# Substitutions in a minibinder against a bacterial heme-binding protein

The target is a heme-binding protein from bacteria.

Target sequence: MKLIVPAHSISDEAAHTAVAAAVARGRELGCAMNAAVVDHGGNLVAFLRASGAFLPSIAIAQDKAYTAAAFGMSTDTLCRGVSEPAVLRDGIAARPGVVLFGGGFPIVVEGQVVGGIGCSGGSEDHDRACAQAGITAIGASPGD

Starting binder sequence: STDEKLAAMNIEEAAAFIRSEDRYFREETGIPPEMINLRVIVLLNFIRMAHGAEAAERVRRLL

Computed backbone of the complex, before any changes:
């Protein structure tokens, strides 16, 4: 039995850069964004709320980041995976911290999920674009 | 995407993929086991949607 294993997680510096870039992308798109990055275990590492961003979107951004890291798939892909039957969708959606709409992505470095990013505050398309901008800014890839 | 990958796999490939992913999440992350269990259910549902219920059950039995 192994007692410990190596794991890779996003750094605090990269997480900070990602949320800053995500919020900045929101400004370019005309929306006030909440952006969150969690590590590989789903723990919050960085969060930034654009001035004026919707208060409910604070928790939603964090939940999108957590969902993406926990499931290892974007919140869009997860949504497709539970689109039927309705009892599965409703059951998964009822779990604390789970979000089934766009704007959450795993953060992938060299083929490994090292964390998750989530954005909320605009349209779903704007949320996706902002999350992707955060990942691009640190040279990582968005998981799907 | 995960759904596209699973749709392209046969039964044995899908089972191996899910076992490898499940091992990673349980052994190399701090994600609560309850959430990891839900992830396996979602992966099997992708197989059901792509290949049908019998295929999903066969994959489940190989896990």
């Amino acid at each position: 039995m192994k007692l410990i294993v190596p794991a890779h997680s996003i750094s605090d510096e990269a997480a900070h850069t990602a949320v800053a870039a995500a919020v900045a992308r929101g400004r370019e798109l005309g929306c006030a964004m909440n952006a969150a990055v969690v590590d590989h275990g789903g723990n919050l590492v960085a969060f930034l709320r654009a001035s004026g961003a919707f208060l409910p979107s604070i928790a939603i951004a964090q939940d999108k980041a957590y969902t993406a890291a926990a499931f290892g798939m974007s919140t869009d892909t997860l949504c497709r995976g539970v689109s039927e039957p309705a009892v599965l969708r409703d059951g998964i959606a009822a779990r604390p911290g789970v979000v089934l709409f766009g704007g959450g992505f795993p953060i992938v470095v060299e083929g490994q999920v090292v964390g998750g990013i989530g954005c909320s505050g605009g349209s779903e398309d704007h949320d996706r674009a902002c999350a992707q901008a955060g990942i691009t800014a640190i040279g990582a890839s968005p998981g799907d | 995407s995960t759904d596209e990958k699973l749709a392209a796999m046969n039964i044995e490939e899908a089972a191996a993929f899910i076992r490898s992913e499940d091992r990673y999440f349980r052994e190399e992350t701090g994600i609560p086991p309850e959430m990891i269990n839900l992830r396996v259910i979602v992966l099997l549902n992708f197989i059901r949607m792509a290949h049908g219920a019998e295929a999903a059950e066969r994959v489940r039995r190989l896990l």

All structures and outcomes described here come from computation, so every statement about binding is a prediction rather than a measurement.

1. The first variant is G30W/L43T. In the starting design, binder G30 lies in the loop between helices 2 and 3 and grazes target G41, while L43 in helix 3 has marginal contact with target M73. The pair is predicted to be damaging, and the starting design remains the incumbent. The variant cannot be placed reliably on the target. Tryptophan may crowd a turn suited to glycine, or threonine may weaken the helix, but the two effects cannot be separated.

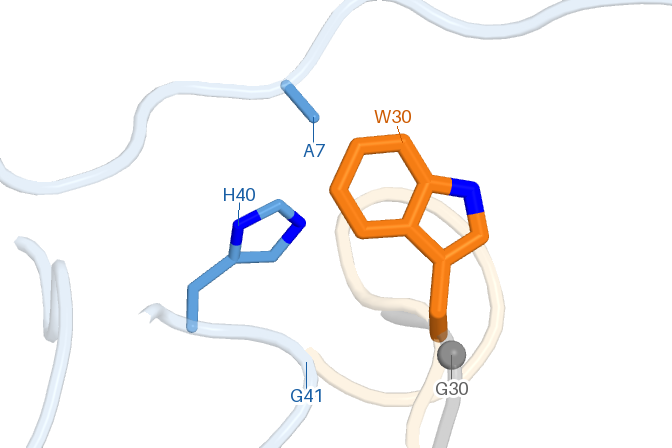
G30W beside target A7, H40 and G41, with the old side chain in gray, the new one in orange and target residues in blue. Only one of the repeated predictions is pictured each time, with dashes for its possible hydrogen bonds; the text goes by what most predictions agree on, which may be fewer bonds.

2. E28H alters a helix 2 glutamate that rests against target V5. The substitution is predicted to boost binding greatly, and this variant becomes the incumbent. H28 packs against target P6 instead. Nearby, binder G30 gains a backbone-to-backbone hydrogen bond with target H40 and binder Y24 meets target Q112, while farther off binder V42 reaches target F71. A largely neutral ring probably suits this nonpolar stretch better than a carboxylate does, letting the neighboring loop settle.

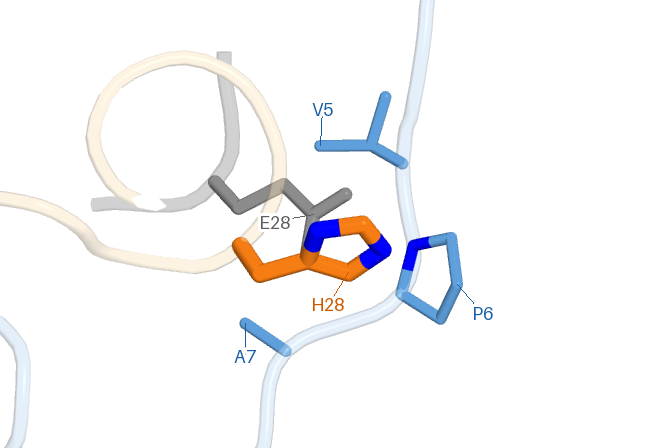
E28H with target V5, P6 and A7.

3. Both substitutions in L43Q/R48H fall in helix 3. L43 only brushes target M73, whereas R48 forms a salt bridge with target E84 and a hydrogen bond to its backbone. The predicted effect is strongly negative, so neither is kept. Q43 and H48 make no lasting contact, and packing is lost between binder V42 and target F71 and between binder M49 and target G81. Histidine lacks the reach and dependable charge of arginine, making R48H the likelier cause, though L43Q may contribute.

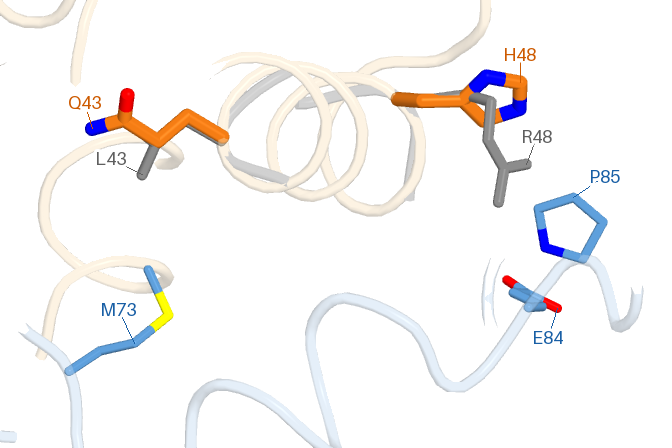
R48H and L43Q with target M73, E84 and P85.

4. Y24H replaces a helix 2 tyrosine that lies against target Q112 and hydrogen-bonds to the backbone of target V113. It is predicted to diminish binding, and the incumbent stands. H24 holds neither contact, and the backbone bond from binder G30 to target H40 also disappears. The smaller ring probably cannot span the distance to this target strand.

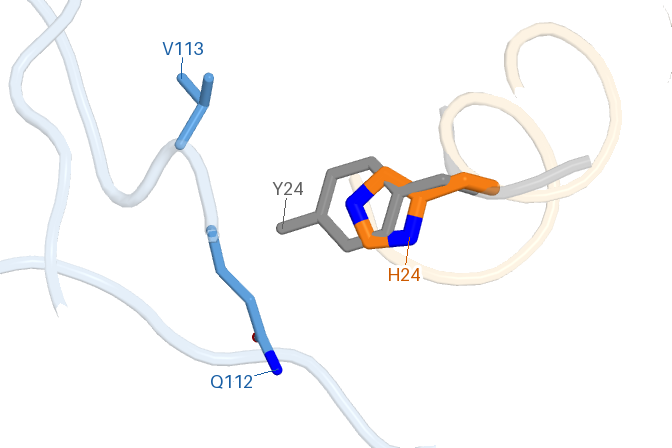
Y24H with target Q112 and V113.

5. M35Y/R39M changes consecutive turns of helix 3. M35 packs against target Y66 and F71, and R39 both contacts target F71 and hydrogen-bonds to its backbone. This combination is predicted to be advantageous, and both substitutions are carried forward. Y35 keeps the methionine's partners, adds target A70 and R95, and hydrogen-bonds to the backbone of target P96. M39 still touches F71 but gives up the hydrogen bond. Binder E34 gains a salt bridge with target R95, while binder F25 and F46 lose target F71 and M73, respectively. Tyrosine seems well matched to an aromatic patch with a polar rim, although this variant alone cannot divide the credit.

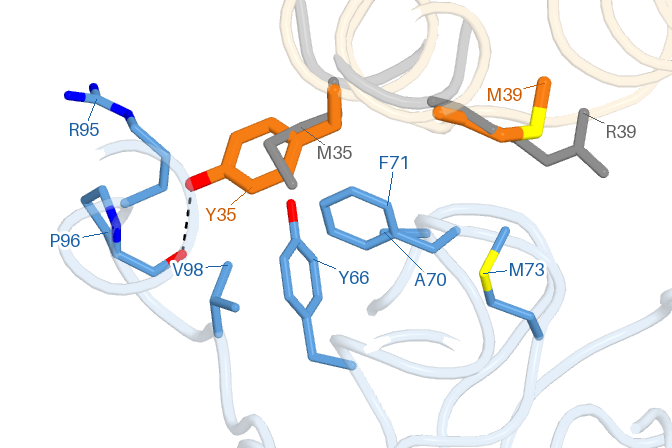
M35Y and R39M with target Y66, A70, F71, M73, R95, P96 and V98.

6. In T29P/F46Q, the loop residue T29 makes only glancing contact with target H40, and F46 in helix 3 covers target T77, R80 and G81. The variant is predicted to be severely damaging and is dropped. No dependable binding arrangement emerges. Proline could distort the loop just ahead of G30, and glutamine removes a broad hydrophobic surface from the helix; either might be enough.

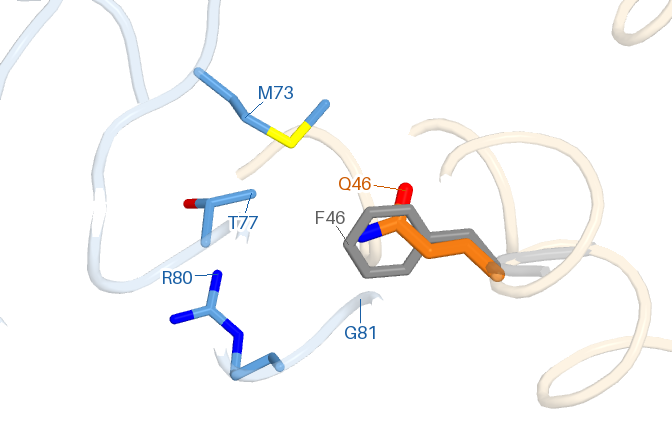
F46Q, with the variant overlaid on the earlier design's pose, beside target M73, T77, R80 and G81.

7. Y35E acts on the tyrosine that contacts target Y66, A70, F71 and R95 and bonds to the P96 backbone. Predicted binding falls sharply, and Y35 stays. The complex no longer has a trustworthy pose. Although target R95 offers a nearby positive charge, glutamate presumably cannot replace the ring's packing and is costly to bury beside aromatic side chains.

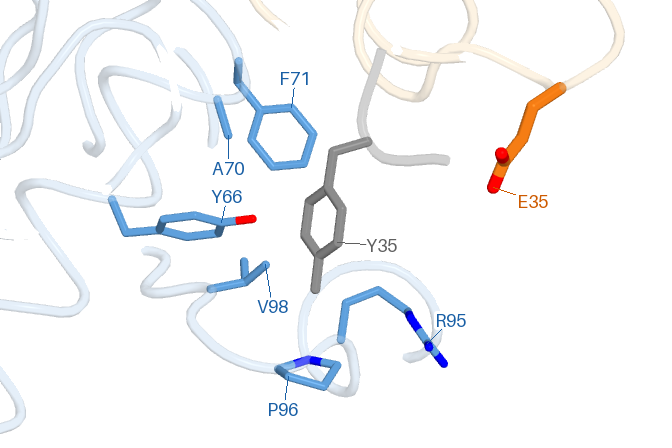
Y35E, superimposed on the earlier design's pose, with target Y66, A70, F71, R95, P96 and V98.

8. V42I adds a single carbon in the middle of helix 3, where valine nestles among target F71, M73, L78, G81 and V82. The predicted effect is large and negative, leaving the incumbent unchanged. The binder's position on the target becomes uncertain. Because both side chains are branched and hydrophobic, size is the likely explanation: valine appears to fill this pocket already.

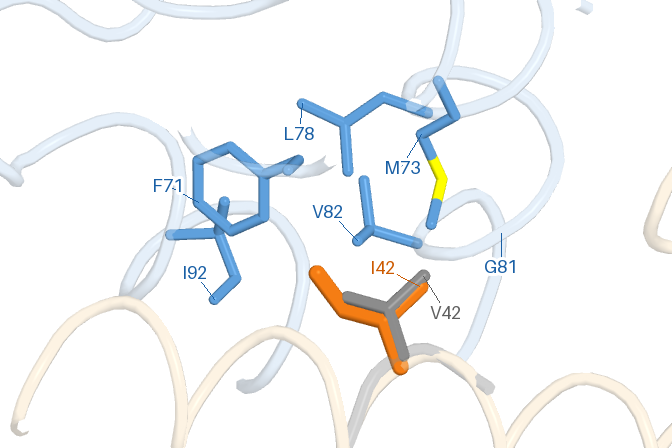
V42I with target F71, M73, L78, G81, V82 and I92.

9. Y35F removes only the hydroxyl from the binder tyrosine that sits among target Y66, A70, F71 and R95 and hydrogen-bonds to P96. This is predicted to diminish binding markedly, and it is not adopted. F35 still packs against Y66, A70 and F71, but the P96 bond and the R95 contact are gone. The ring alone therefore seems insufficient, with the hydroxyl probably fastening it to the target loop.

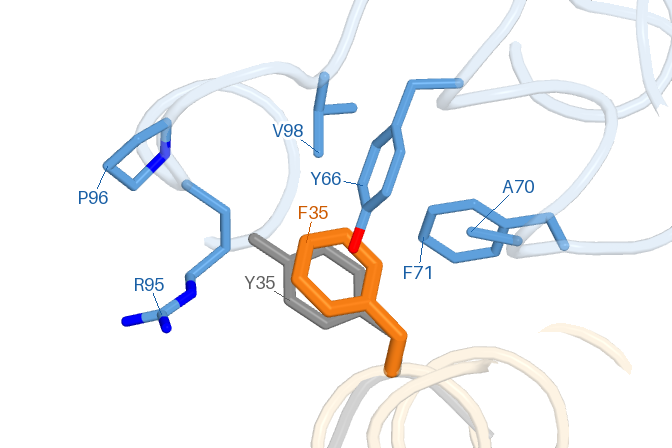
Y35F with target Y66, A70, F71, R95, P96 and V98.

10. E27I/F46M pairs a helix 2 position that skims target V5 and P6 with the helix 3 phenylalanine lying over target T77, R80 and G81. Together they are predicted to boost binding, giving a new incumbent. I27 packs against V5, and M46 keeps T77 and G81 while exchanging R80 for target M73. The salt bridge from binder E34 to target R95 is lost, so it appears dispensable. Isoleucine offers V5 a nonpolar partner and flexible methionine may follow the target surface more closely, but neither is tested alone.

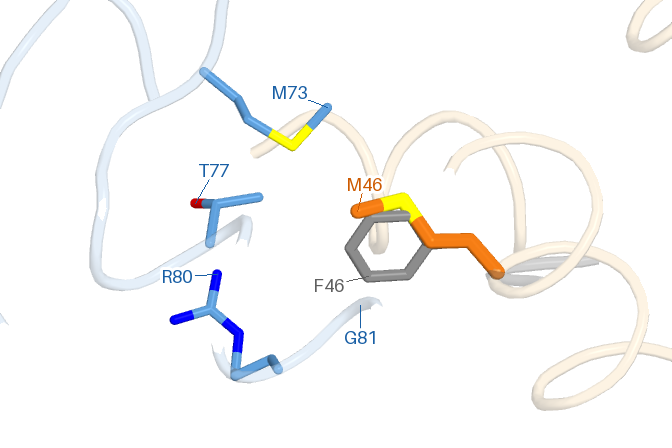
F46M with target M73, T77, R80 and G81.

11. T29Q/G30S changes the binder loop, where T29 lightly touches target H40 and G30 hydrogen-bonds to that residue through its backbone. The pair is predicted to be highly damaging and is discarded. Q29 has no persistent partner, and S30 merely grazes target G41, without the bond to H40. Binder H28 moves from target P6 to A7 and H40, binder Y24 also meets H40, and binder Y35 loses target A70. The loop may need a backbone shape that glycine adopts most easily, which would also fit variant 1, though both variants carry a second substitution.

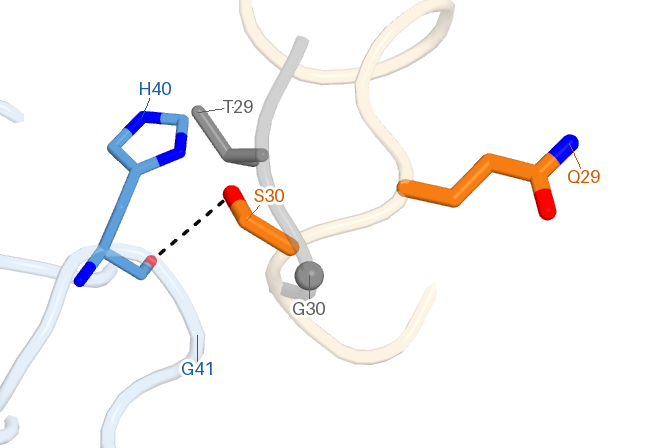
G30S and T29Q with target H40 and G41.

12. Y24D/M49V replaces the tyrosine contacting target Q112 and V113, along with a helix 3 methionine that leans on target E84. Binding is predicted to be much weaker, so the incumbent holds. V49 still reaches E84, but D24 has no stable contact. Binder F25 shifts from target V113 to F71, and binder H28 turns to target H40, losing its packing and a backbone hydrogen bond with target P6. Helix 2 seems to slip without its tyrosine, although a cost from valine cannot be excluded.

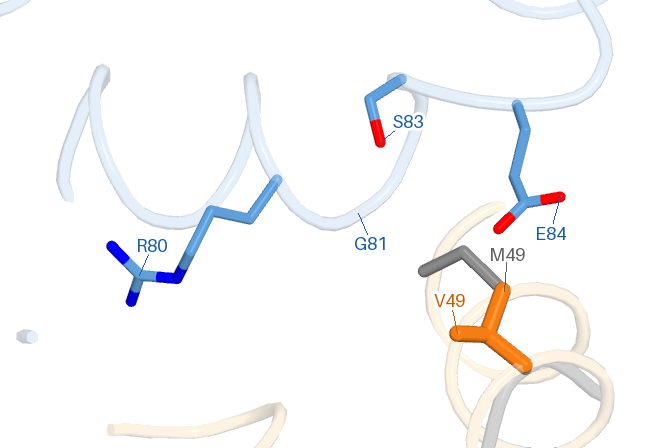
M49V with target R80, G81, S83 and E84.

13. Y24R/I41L again alters the partner of target Q112 and V113, together with I41 in helix 3, which is at the edge of contact with target L88. The predicted effect is heavily negative, and both substitutions are set aside. L41 now packs against L88 and binder E34 regains its salt bridge with target R95, but R24 finds no steady partner. Once more, binder F25 trades target V113 for F71 and binder H28 releases target P6. Since histidine, aspartate and arginine all lose the contacts at position 24, the site probably needs tyrosine's shape as well as a hydrogen-bonding group.

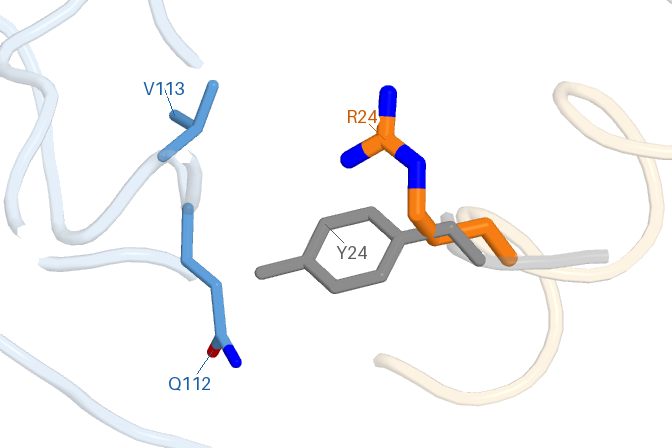
Y24R with target Q112 and V113.

14. S1N/P32E changes the binder's first residue, which hydrogen-bonds to target R80 and D144 and packs against the latter, and a loop proline with slight contact to target Y66. The variant is predicted to be very damaging and goes no further. Its placement on the target is unreliable. Asparagine may disturb the terminal contacts, or losing proline may loosen the entry to helix 3, but there are no new contacts to decide between them.

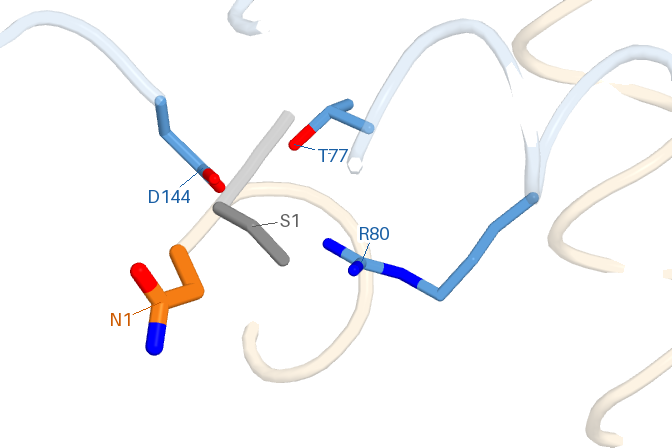
S1N with target T77, R80 and D144.

15. A53E falls in helix 4, at an alanine with no regular target contact. It is predicted to be tolerated, with essentially no change in binding, and the incumbent is retained. E53 also stays clear of the target, so the added charge probably just faces solvent.

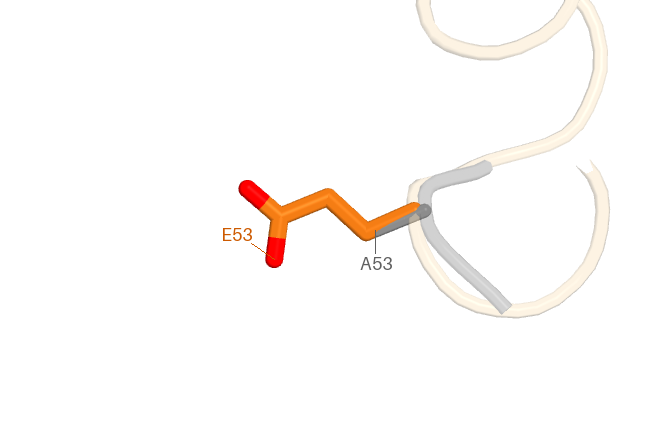
A53E, with no target residue near enough to be drawn.

16. H28L/Y35W replaces the histidine that packs against target P6 and bonds to its backbone, and the tyrosine that links target Y66, A70, F71, R95 and P96. The combination is predicted to diminish binding substantially and is not kept. L28 contacts target V5 and makes a backbone hydrogen bond to target H40. W35 retains Y66, A70 and F71 and reaches target G97 and V98, but loses R95 and the P96 bond. Binder Y24 leaves target Q112, binder F25 swings from target V113 to A70 and F71, and binder G30 loses its backbone-to-backbone bond with H40. The added nonpolar contact apparently fails to make up for the lost hydrogen bonds, consistent with Y35F, though either substitution could dominate.

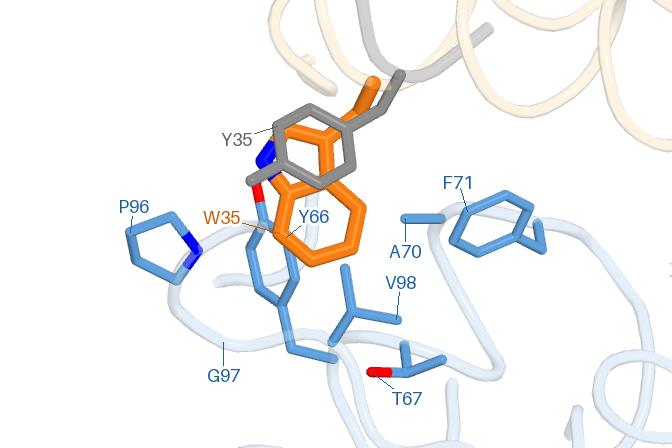
Y35W with target Y66, T67, A70, F71, P96, G97 and V98.

17. D3A/I41T combines a change in helix 1, where D3 forms a salt bridge with target R80, with one at I41, which just reaches target L88. The predicted effect is sharply negative, and the incumbent is unchanged. A3 makes no sustained contact, T41 remains marginal, and binder S1 stops packing against target D144. Losing the charge pair plausibly frees the binder's N-terminus, although threonine could also destabilize helix 3.

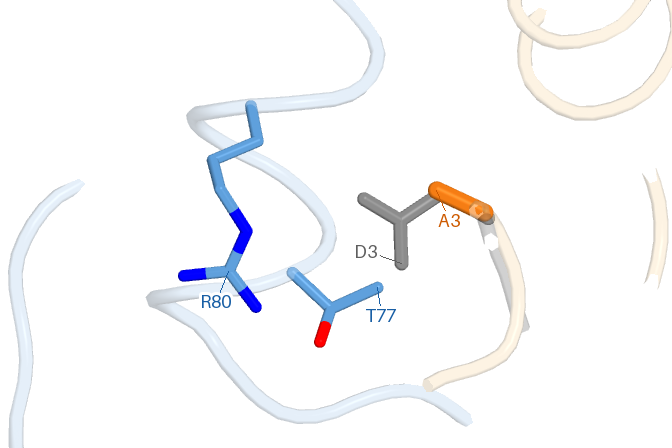
D3A with target T77 and R80.

The best design overall is variant 10, which carries E27I/E28H/M35Y/R39M/F46M. It has a confidently modelled interface and is predicted to bind far better than the starting design.

Final binder sequence: STDEKLAAMNIEEAAAFIRSEDRYFRIHTGIPPEYINLMVIVLLNMIRMAHGAEAAERVRRLL

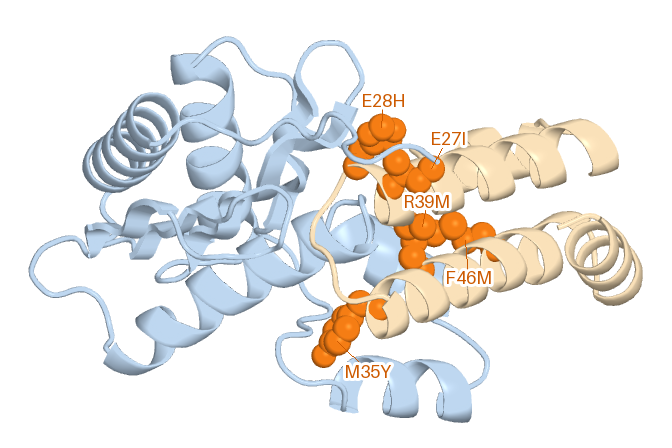
The whole final complex, with the target in pale blue, the binder in pale orange and side chains that differ from the start as orange spheres.

The predictions favor a binder that lays a hydrophobic helix across target F71 and its neighbors, with well-placed polar groups around it. The clearest preferences are at binder positions 35 and 42. Position 35 favors tyrosine, with its ring against target Y66, A70 and F71 and its hydroxyl available to the P96 backbone. Position 42 favors valine, with apparently no room for isoleucine. M39 and M46 fit the same face, though each arrives with another substitution. L38, against target F71, I92 and R95, and N45, bonded to the backbones of target G81 and E84, also belong to this interface but are never varied.

On helix 2, the predictions favor Y24 against target Q112 and V113 and H28 against target P6. With less direct support, they favor nonpolar I27 beside target V5 and glycine at position 30 for the backbone bond to target H40. The salt bridges from binder D3 to target R80 and from binder R48 to target E84 look worth preserving, as do the contacts of binder S1, though the evidence comes from paired substitutions. Position 53 can accept a negative charge. The changes to avoid are extra bulk at 42, loss of either tyrosine, remodelling of the loop after helix 2, and trading an established hydrogen bond at 28 or 35 for hydrophobic surface alone.